Antibody Fv variants against the FDX-ACB domain of a phenylalanine-tRNA ligase

The target is the FDX-ACB domain of the chloroplastic phenylalanine-tRNA ligase beta subunit from Gracilaria tenuistipitata var. liui.

Target sequence: SSYPSLTRDISLTVKNSCTISFIKARILSYENNLIESIEVFNYYKDKSINAFYNVGLRIVYRAHNRTLNYSDINRIDQEIDDLLNEYKL

Starting Fv, with the heavy chain (HC) and light chain (LC) each numbered sequentially: VH: QVQLVQSGAEVKKPGASVKVSCKASGYTSTYVLIEWVRQAPRQGLEWMGEILLSDGVARLNQKFKDRVTMTRDTSTSTVYMELSSLRSEDTAVYYCARRNGRRGLDYWGQGTLVTVSS VL: DIVMTQTPLSLSVTPGQPASISCRSSQSLLGTSGKNFLYWYLHKPGQPPQLLIYEASNRASGVPDRFSGSGSGTDFTLKISRVEAEDVGVYYCMQLFKSPPTFGGGTKVEIK

The two are predicted to dock like this:
Amino acid sequence: SSYPSLTRDISLTVKNSCTISFIKARILSYENNLIESIEVFNYYKDKSINAFYNVGLRIVYRAHNRTLNYSDINRIDQEIDDLLNEYKL
Amino acid sequence: QVQLVQSGAEVKKPGASVKVSCKASGYTSTYVLIEWVRQAPRQGLEWMGEILLSDGVARLNQKFKDRVTMTRDTSTSTVYMELSSLRSEDTAVYYCARRNGRRGLDYWGQGTLVTVSS
Amino acid sequence: DIVMTQTPLSLSVTPGQPASISCRSSQSLLGTSGKNFLYWYLHKPGQPPQLLIYEASNRASGVPDRFSGSGSGTDFTLKISRVEAEDVGVYYCMQLFKSPPTFGGGTKVEIK
Repeated sequence: SSYPSLTRDISLTVKNSCTISFIKARILSYENNLIESIEVFNYYKDKSINAFYNVGLRIVYRAHNRTLNYSDINRIDQEIDDLLNEYKL
Repeated sequence: QVQLVQSGAEVKKPGASVKVSCKASGYTSTYVLIEWVRQAPRQGLEWMGEILLSDGVARLNQKFKDRVTMTRDTSTSTVYMELSSLRSEDTAVYYCARRNGRRGLDYWGQGTLVTVSS
Repeated sequence: DIVMTQTPLSLSVTPGQPASISCRSSQSLLGTSGKNFLYWYLHKPGQPPQLLIYEASNRASGVPDRFSGSGSGTDFTLKISRVEAEDVGVYYCMQLFKSPPTFGGGTKVEIK
């Protein structure tokens, strides 16, 4: 696509029972038309704590037919945050 | 369009295991997330867990304390729920259902009756 | 776990009359997006549960407009404006705000 992309970074503290692959799939099951990629940019797990880990995800948004505005992306981010609330520690 | 077809009814003795299958078809999405829910006689609905078909990673209701295993076979688009150490209170109809974004559990399999009796 | 409490436990309704079912959650189901993660299902004997209402107020595809959902936060209502014979069954609310997903205890609707 020749239209510009927008990026958003999110940080999550996540139960170990929930993999990064699972989180990506949940996001993509909700929004797969505008998301170009979801990349892990940070990962941290304290070896002394077996219950959870921390992950940073970079979501790249791009439309094939128009320029996205920040209003559209902010709404989608809020909805993704709500969706992921189920899995956060 | 979307179809979830489950394996047939089973009768088991206490202490045995049961493995229920759920074959998914009719999807156009690259992601298929399957939920498992059961209903015992004269009881409400109870969530057991979920599995992502593509990588086989499952999340399970803590209530079942490792008695439940969920697996998948991507070649047949089938997920499985196995419940071990069966007790009489595990007698129930077991359903698989698709998790659809914000719409929740929108398509359900026909249900599989599992009867646990001596 | 979020506890979902439904009232009444059962309704006996004359055909063509309205019905109203209440669902209360032990925690708010309102997300930062402004949507409530509350769902209504109808479970008819011999059939799997059927999604009626998603996100508190949206009718699922193919659901007649006599069904409506309302409410926010912790208090939700399902209304059937004119109960018909095919509406008989047990109605459940469900939350998808916090794992594990949980269901209300059900409301049995019968025709008298």

Every structure and binding outcome here is a prediction, with no measurement behind it.

Mutant 1. We begin with HC Arg59Leu/LC Phe97Met/LC Ser99Gln. In the parent, our best design so far, HC Arg59 lies against target Cys18, Phe22 and Tyr87, LC Phe97 grazes target Asn85 and Glu86, and LC Ser99 rests on that glutamate. So, mutant versus parent: they are predicted to bind about the same. The leucine keeps those neighbours, the methionine makes a backbone hydrogen bond with target Asn85, and the glutamine hydrogen-bonds to target Glu86. The added bonds bring no net gain, and we keep the parent.

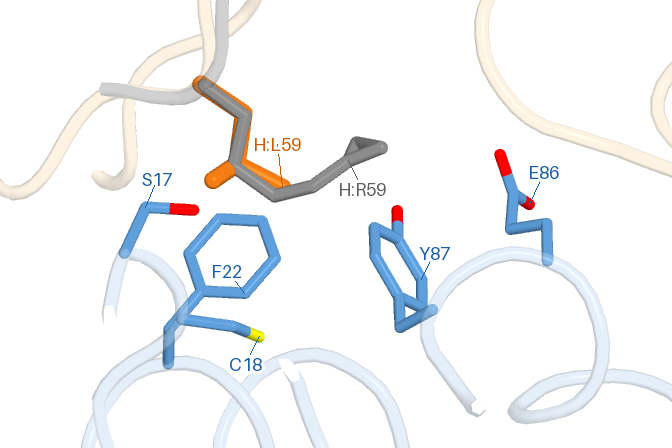
HC Arg59Leu beside target Cys18, Phe22 and Tyr87, with the old side chain gray, the new one orange and target residues blue. Here and below, any dashes link polar atoms that lie close in one sampled model; only those that persist from model to model count as bonds in the text.

Mutant 2. LC Ser99Arg replaces only the serine resting on target Glu86. If we introduce it, what we see is far looser predicted binding. The mutant cannot be placed reliably on the target, so we have no contacts to explain the loss. A nearby acid is evidently no guarantee that arginine will fit.

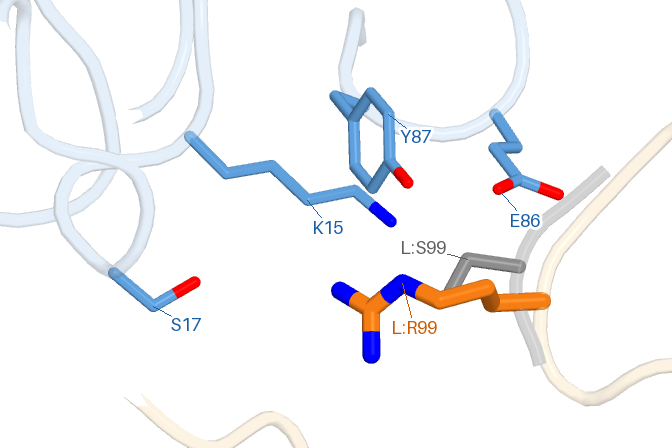
LC Ser99Arg with target Lys15, Ser17, Glu86 and Tyr87.

Mutant 3. LC Phe97Trp enlarges the ring that grazes target Asn85 and Glu86. With this change, the Fv is expected to bind much more strongly. The tryptophan lies against target Asp82 and Asn85, with backbone hydrogen bonds to target Asn85 and Glu86. Its broader ring probably covers helix surface that phenylalanine hardly reaches. This becomes the parent.

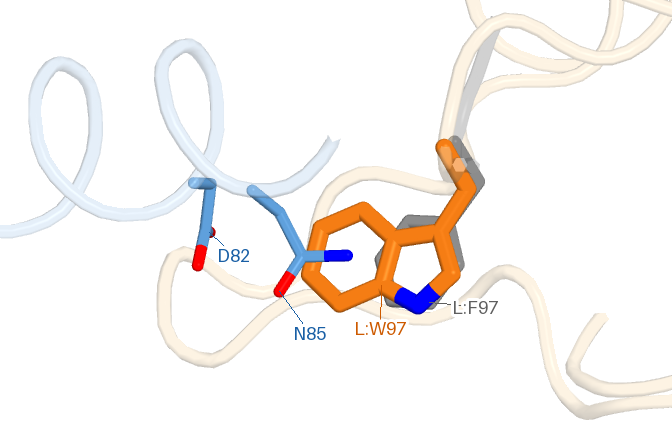
LC Phe97Trp with target Asp82 and Asn85.

Mutant 4. HC Leu33Ala shortens a side chain touching target Phe22 and Arg26. Upon this change, the complex is predicted to form more readily. The alanine only brushes target Arg26, which now makes a salt bridge with HC Glu50, although it also sits near the positive HC Arg59. Removing bulk plausibly gives the opposite charges room to pair. We carry the alanine forward.

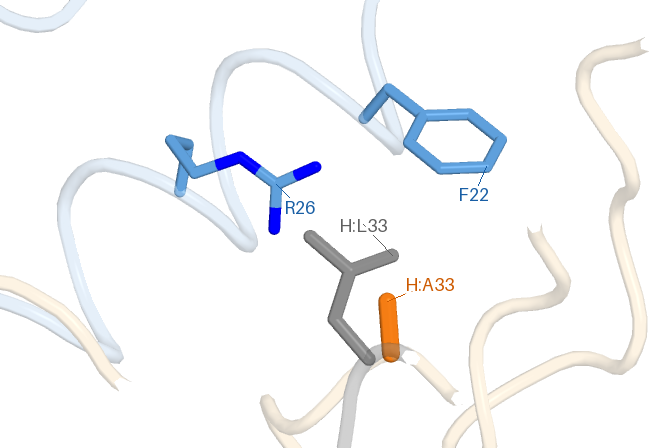
HC Leu33Ala with target Phe22 and Arg26.

Mutant 5. HC Glu50Met replaces that bridging glutamate, which also touches target Phe22 and lies near the negative target Glu86. Set against the parent, the mutant is predicted to bind far more weakly. Methionine keeps the contact with the ring but cannot form the salt bridge, and HC Arg59 loses its own bridge to target Glu86. Target Arg26 pairs with HC Glu35 instead, apparently a poor substitute.

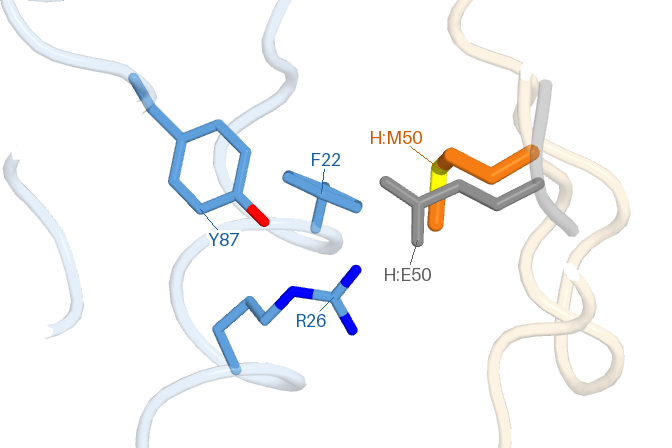
HC Glu50Met with target Phe22, Arg26 and Tyr87.

Mutant 6. Next is HC Leu52Phe/LC Ser33Trp/LC Ser99Tyr. HC Leu52 sits against target Ser21, Phe22 and Ala25. LC Ser33 touches target Gln78 and Glu79 and hydrogen-bonds to target Asp82, while LC Ser99 meets target Glu86. What we see is much looser modelled binding, with no dependable arrangement of the complex. Three larger aromatic residues may crowd the interface, but we cannot single one out.

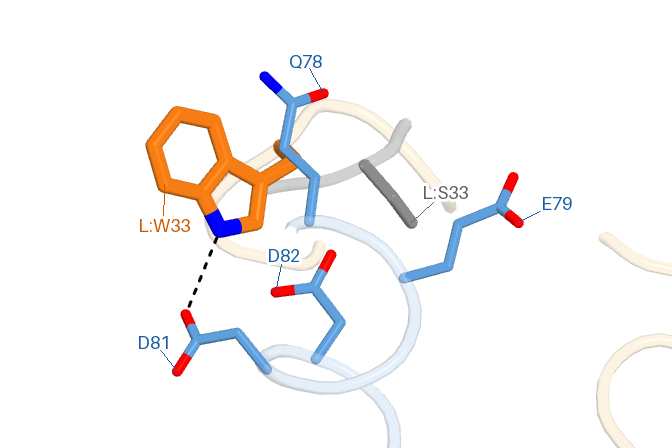
LC Ser33Trp with target Gln78, Glu79, Asp81 and Asp82.

Mutant 7. HC Val57Ser puts a hydroxyl where valine touches target Phe22. Changed this way, the Fv is expected to bind about as strongly. Serine keeps that contact and adds a hydrogen bond to target Ser21, which perhaps only replaces a bond to water. The parent stays.

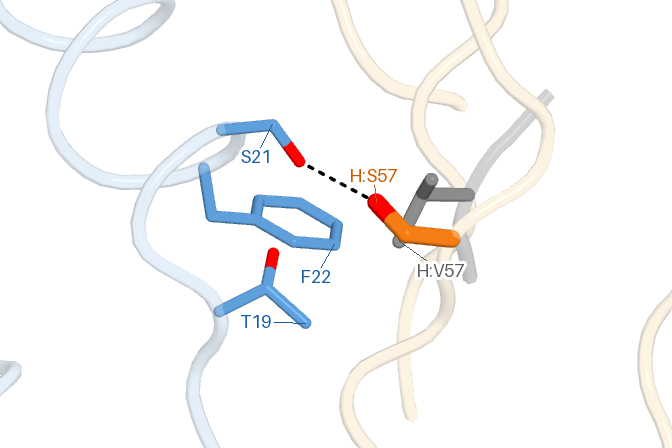
HC Val57Ser with target Thr19, Ser21 and Phe22.

Mutant 8. HC Leu105Phe alters a CDR-H3 residue that has no lasting contact with the target. Upon this change, the modelled complex forms about as readily. Phenylalanine makes no consistent contact either, which is probably why it matters so little, and we keep the leucine.

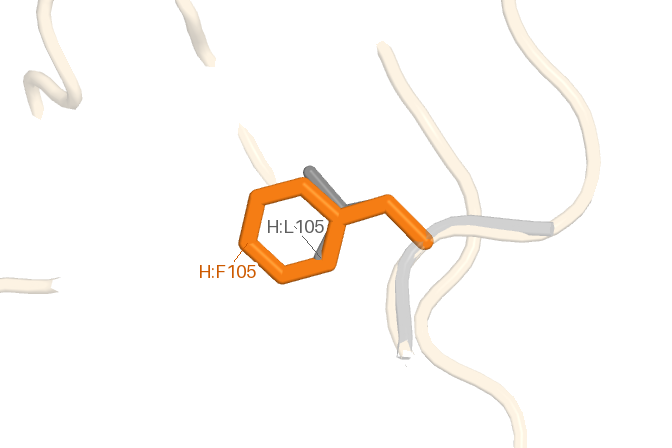
HC Leu105Phe, with no target residue near enough to draw.

Mutant 9. Now take HC Ala58Gly/HC Gly101Ala/LC Ser33Asp. HC Ala58 skims target Phe22, HC Gly101 skims target Ser29, Tyr30 and Leu83, and LC Ser33 hydrogen-bonds to target Asp82. So, mutant versus parent: predicted binding is weaker. HC Gly58 stays peripheral, and HC Ala101 settles against target Tyr30. LC Asp33 keeps the backbone bond but loses the side-chain bond, and brings a negative charge near target Glu79 and Asp82. Repulsion is a reasonable suspect, though the changes are not separated.

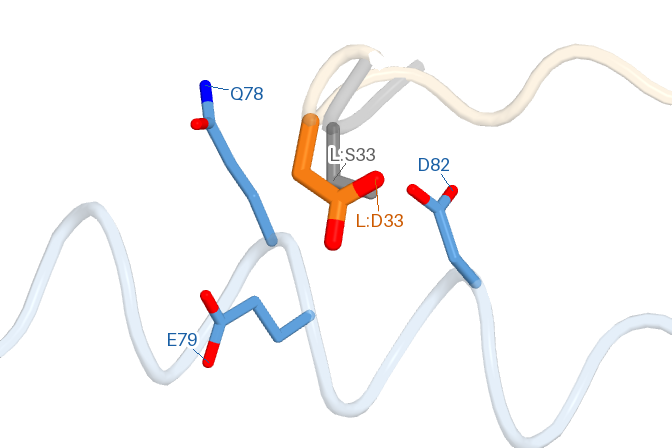
LC Ser33Asp with target Gln78, Glu79 and Asp82.

Mutant 10. LC Trp97Ala removes the ring lying on target Asp82 and Asn85. If we introduce it, we see looser computed binding. Alanine retains the backbone bond to target Glu86, but the ring's packing is gone, and LC Phe37 loses touch with target Leu83. New hydrogen bonds from LC Lys98 and LC Ser99 to the target backbone do not compensate, suggesting that the ring itself matters.

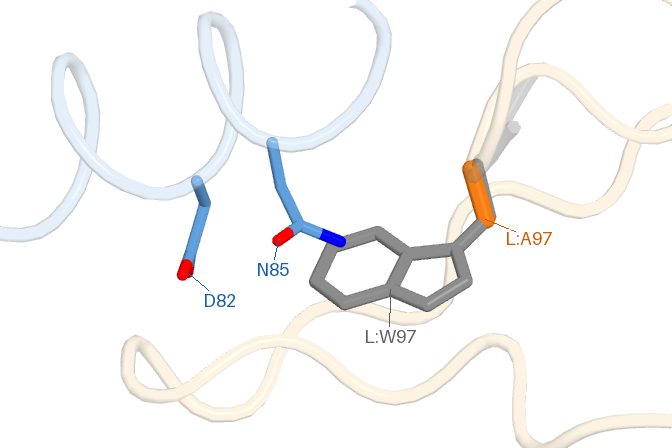
LC Trp97Ala with target Asp82 and Asn85.

Mutant 11. Here we have HC Tyr31Phe/HC Val57Ile/HC Arg99Ser. The tyrosine touches target Ala25, Leu28 and Ser29, and the valine target Phe22. The arginine bridges to target Glu86 while lying against the like-charged target Arg26. With these changes, the Fv is predicted to bind less strongly. HC Phe31 loses target Leu28, HC Ile57 shifts to target Thr19, and HC Ser99 hydrogen-bonds to target Arg26, which also pairs with HC Glu35. The lost packing and salt bridge may together outweigh these gains.

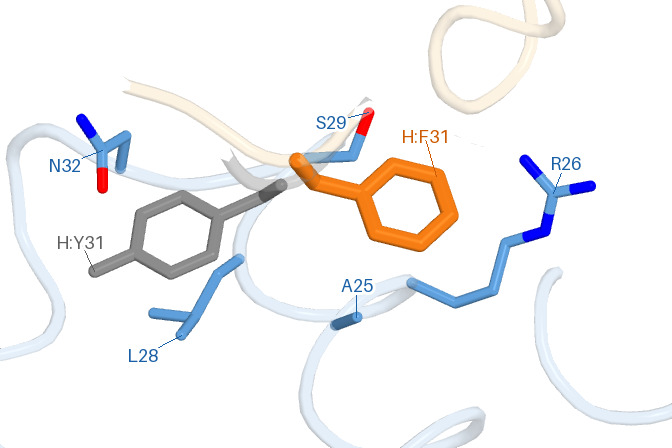
HC Tyr31Phe with target Ala25, Leu28 and Ser29.

Mutant 12. Consider HC Leu52Tyr/HC Arg99Asp/LC Gly31His. The leucine contacts target Ser21, Phe22 and Ala25, the arginine meets target Arg26 and Glu86, and the glycine just reaches target Asp82. Upon these changes, the complex is predicted to form far less readily. No trustworthy binding geometry emerges, so the cause remains open.

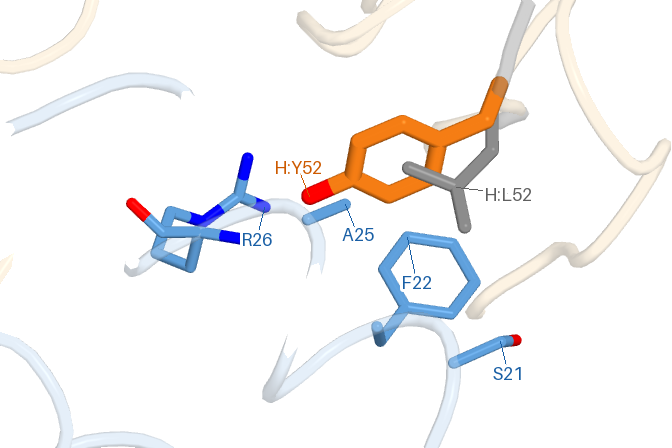
HC Leu52Tyr, with the mutant overlaid on the parent's pose, beside target Ser21, Phe22, Ala25 and Arg26.

Mutant 13. HC Leu52Trp changes only that leucine on target Ser21, Phe22 and Ala25. Compared with the parent, the mutant is expected to bind more weakly. Tryptophan keeps target Phe22 and Ala25 and extends to target Arg26 and Ser29, but leaves target Ser21. Leucine's compact, branched shape seems to suit this stretch of helix better than a ring with longer reach.

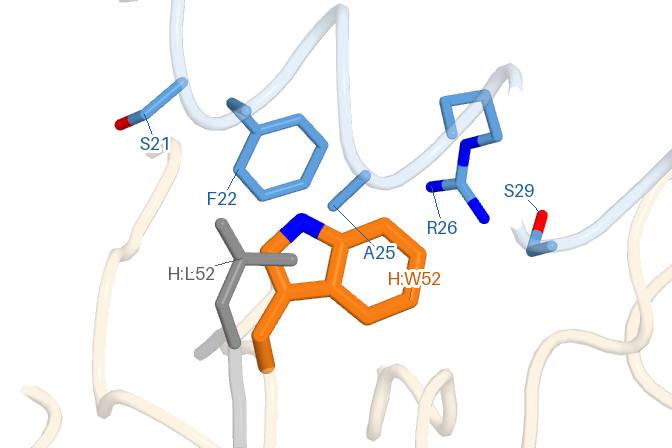
HC Leu52Trp with target Ser21, Phe22, Ala25, Arg26 and Ser29.

Mutant 14. We turn to HC Val57Ser/HC Arg99Tyr/HC Leu105Phe. The valine touches target Phe22, the arginine lies by target Arg26 and bridges to target Glu86, and the leucine has no regular target partner. What we see is tighter predicted binding. HC Ser57 keeps target Phe22, and HC Phe105 stays off the target. HC Tyr99 hydrogen-bonds to target Arg26 and lies against it and target Ser29. HC Glu50 gains a hydrogen bond to target Tyr87 and is no longer close to target Glu86. Relief of charge repulsion is a plausible reason. The serine and phenylalanine are each neutral alone, but the tyrosine is not tested alone and may depend on them. All three enter the parent.

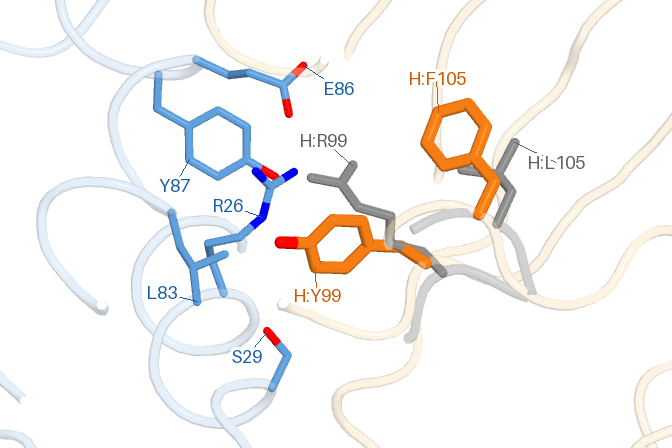
HC Arg99Tyr/HC Leu105Phe with target Arg26, Ser29, Leu83, Glu86 and Tyr87.

Mutant 15. HC Leu52Tyr now comes by itself, replacing the leucine on target Ser21, Phe22 and Ala25. Changed this way, the Fv is predicted to bind much less strongly. Tyrosine trades target Ser21 for target Arg26. Nearby, HC Glu50 loses its bond to target Tyr87, HC Ser57 leaves target Phe22, and HC Arg59 leaves target Cys18. The ring appears to unsettle its neighbours' fit.

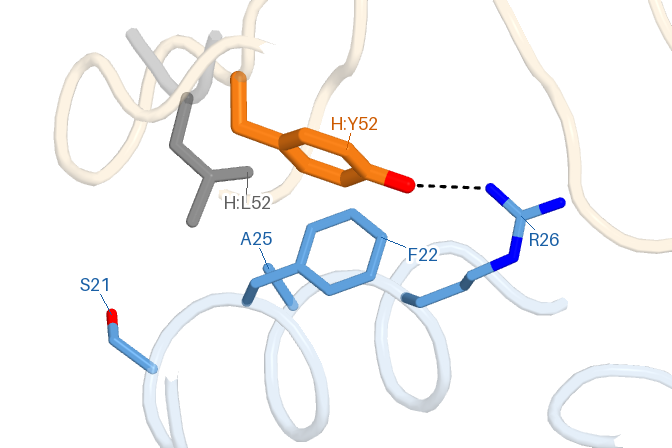
HC Leu52Tyr with target Ser21, Phe22, Ala25 and Arg26.

Mutant 16. Next comes HC Glu50Leu/HC Arg103Ile/LC Ser99Thr. The glutamate engages target Phe22, Arg26 and Tyr87, the arginine bridges to target Glu31, and the serine touches target Glu86. Upon these changes, the modelled complex forms less readily. HC Leu50 keeps only target Phe22, and HC Ile103 has no stable partner. LC Thr99 hydrogen-bonds to target Glu86, and LC Lys35 gains a salt bridge to target Glu79. The two lost HC salt bridges, with reduced packing along CDR-H2, probably cost more than the LC recovers.

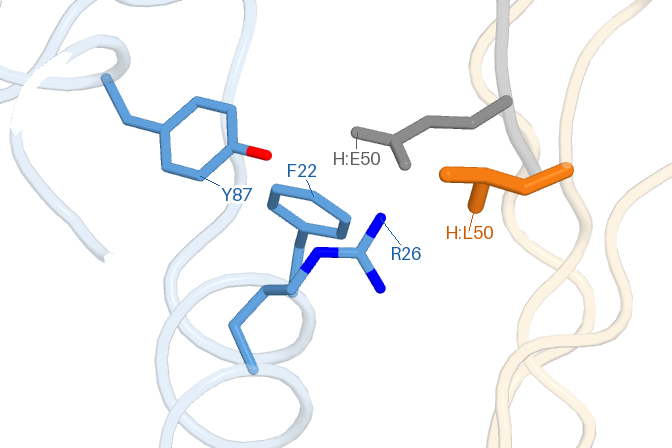
HC Glu50Leu with target Phe22, Arg26 and Tyr87.

Mutant 17. HC Ser57Asn replaces the serine resting on target Phe22. So, mutant versus parent: predicted binding is about the same. Asparagine gives up that contact for a hydrogen bond to target Ser21, apparently an even exchange, and we keep the serine.

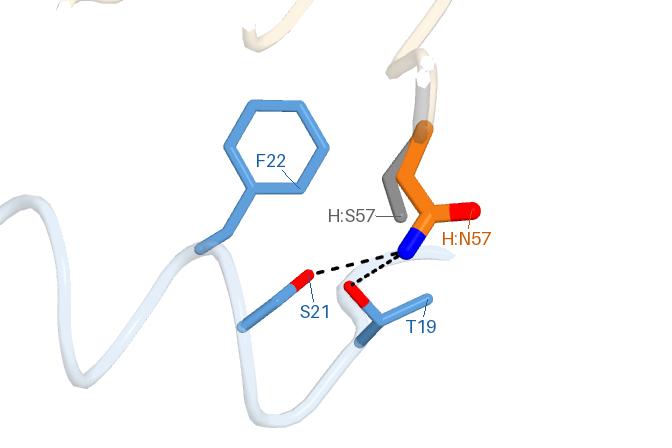
HC Ser57Asn with target Thr19, Ser21 and Phe22.

The best design overall is mutant 14, which differs from the start by HC Leu33Ala/HC Val57Ser/HC Arg99Tyr/HC Leu105Phe/LC Phe97Trp. It is predicted to bind far more strongly than the start, and its interface is modelled with confidence.

Its sequence: VH: QVQLVQSGAEVKKPGASVKVSCKASGYTSTYVAIEWVRQAPRQGLEWMGEILLSDGSARLNQKFKDRVTMTRDTSTSTVYMELSSLRSEDTAVYYCARYNGRRGFDYWGQGTLVTVSS VL: DIVMTQTPLSLSVTPGQPASISCRSSQSLLGTSGKNFLYWYLHKPGQPPQLLIYEASNRASGVPDRFSGSGSGTDFTLKISRVEAEDVGVYYCMQLWKSPPTFGGGTKVEIK

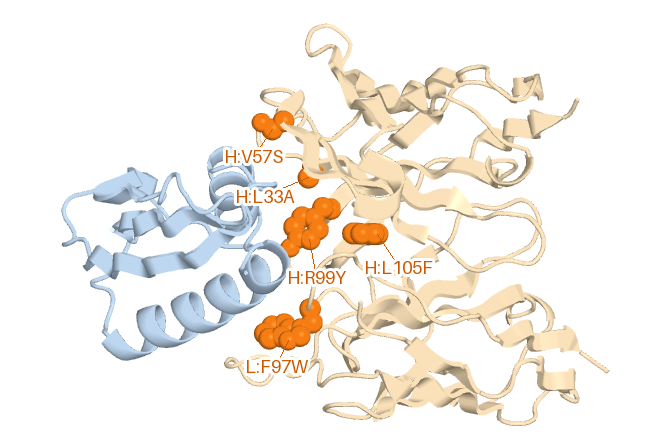
The whole final complex, with the target pale blue, the Fv pale orange and side chains that differ from the start as orange spheres.

So what does this target want? Around target Phe22 and Arg26, the predictions favor glutamate at HC 50 to pair with the arginine, a small residue at HC 33 that seems to leave room for that pairing, and leucine at HC 52. They also favor tyrosine at HC 99, at least alongside HC Ser57 and HC Phe105. HC 57 itself is permissive, accepting valine, serine or asparagine.

On the helix carrying target Asp82 and Asn85, the predictions favor a broad tryptophan ring at LC 97. The best design also keeps the small hydroxyl residues LC Thr32 and LC Ser33 bonded to target Asp82, and salt bridges from HC Arg59 and HC Arg103 to target Glu86 and Glu31, respectively, though none of these is tested alone.

The predictions argue against aromatic rings at HC 52, hydrophobic replacements at HC 50, alanine at LC 97 and arginine at LC 99. Less certainly, because they come with other changes, they disfavor an acid or a bulky ring at LC 33. An added hydrogen bond often leaves predicted binding no better, so we should judge each change by what its neighbours gain and lose as well.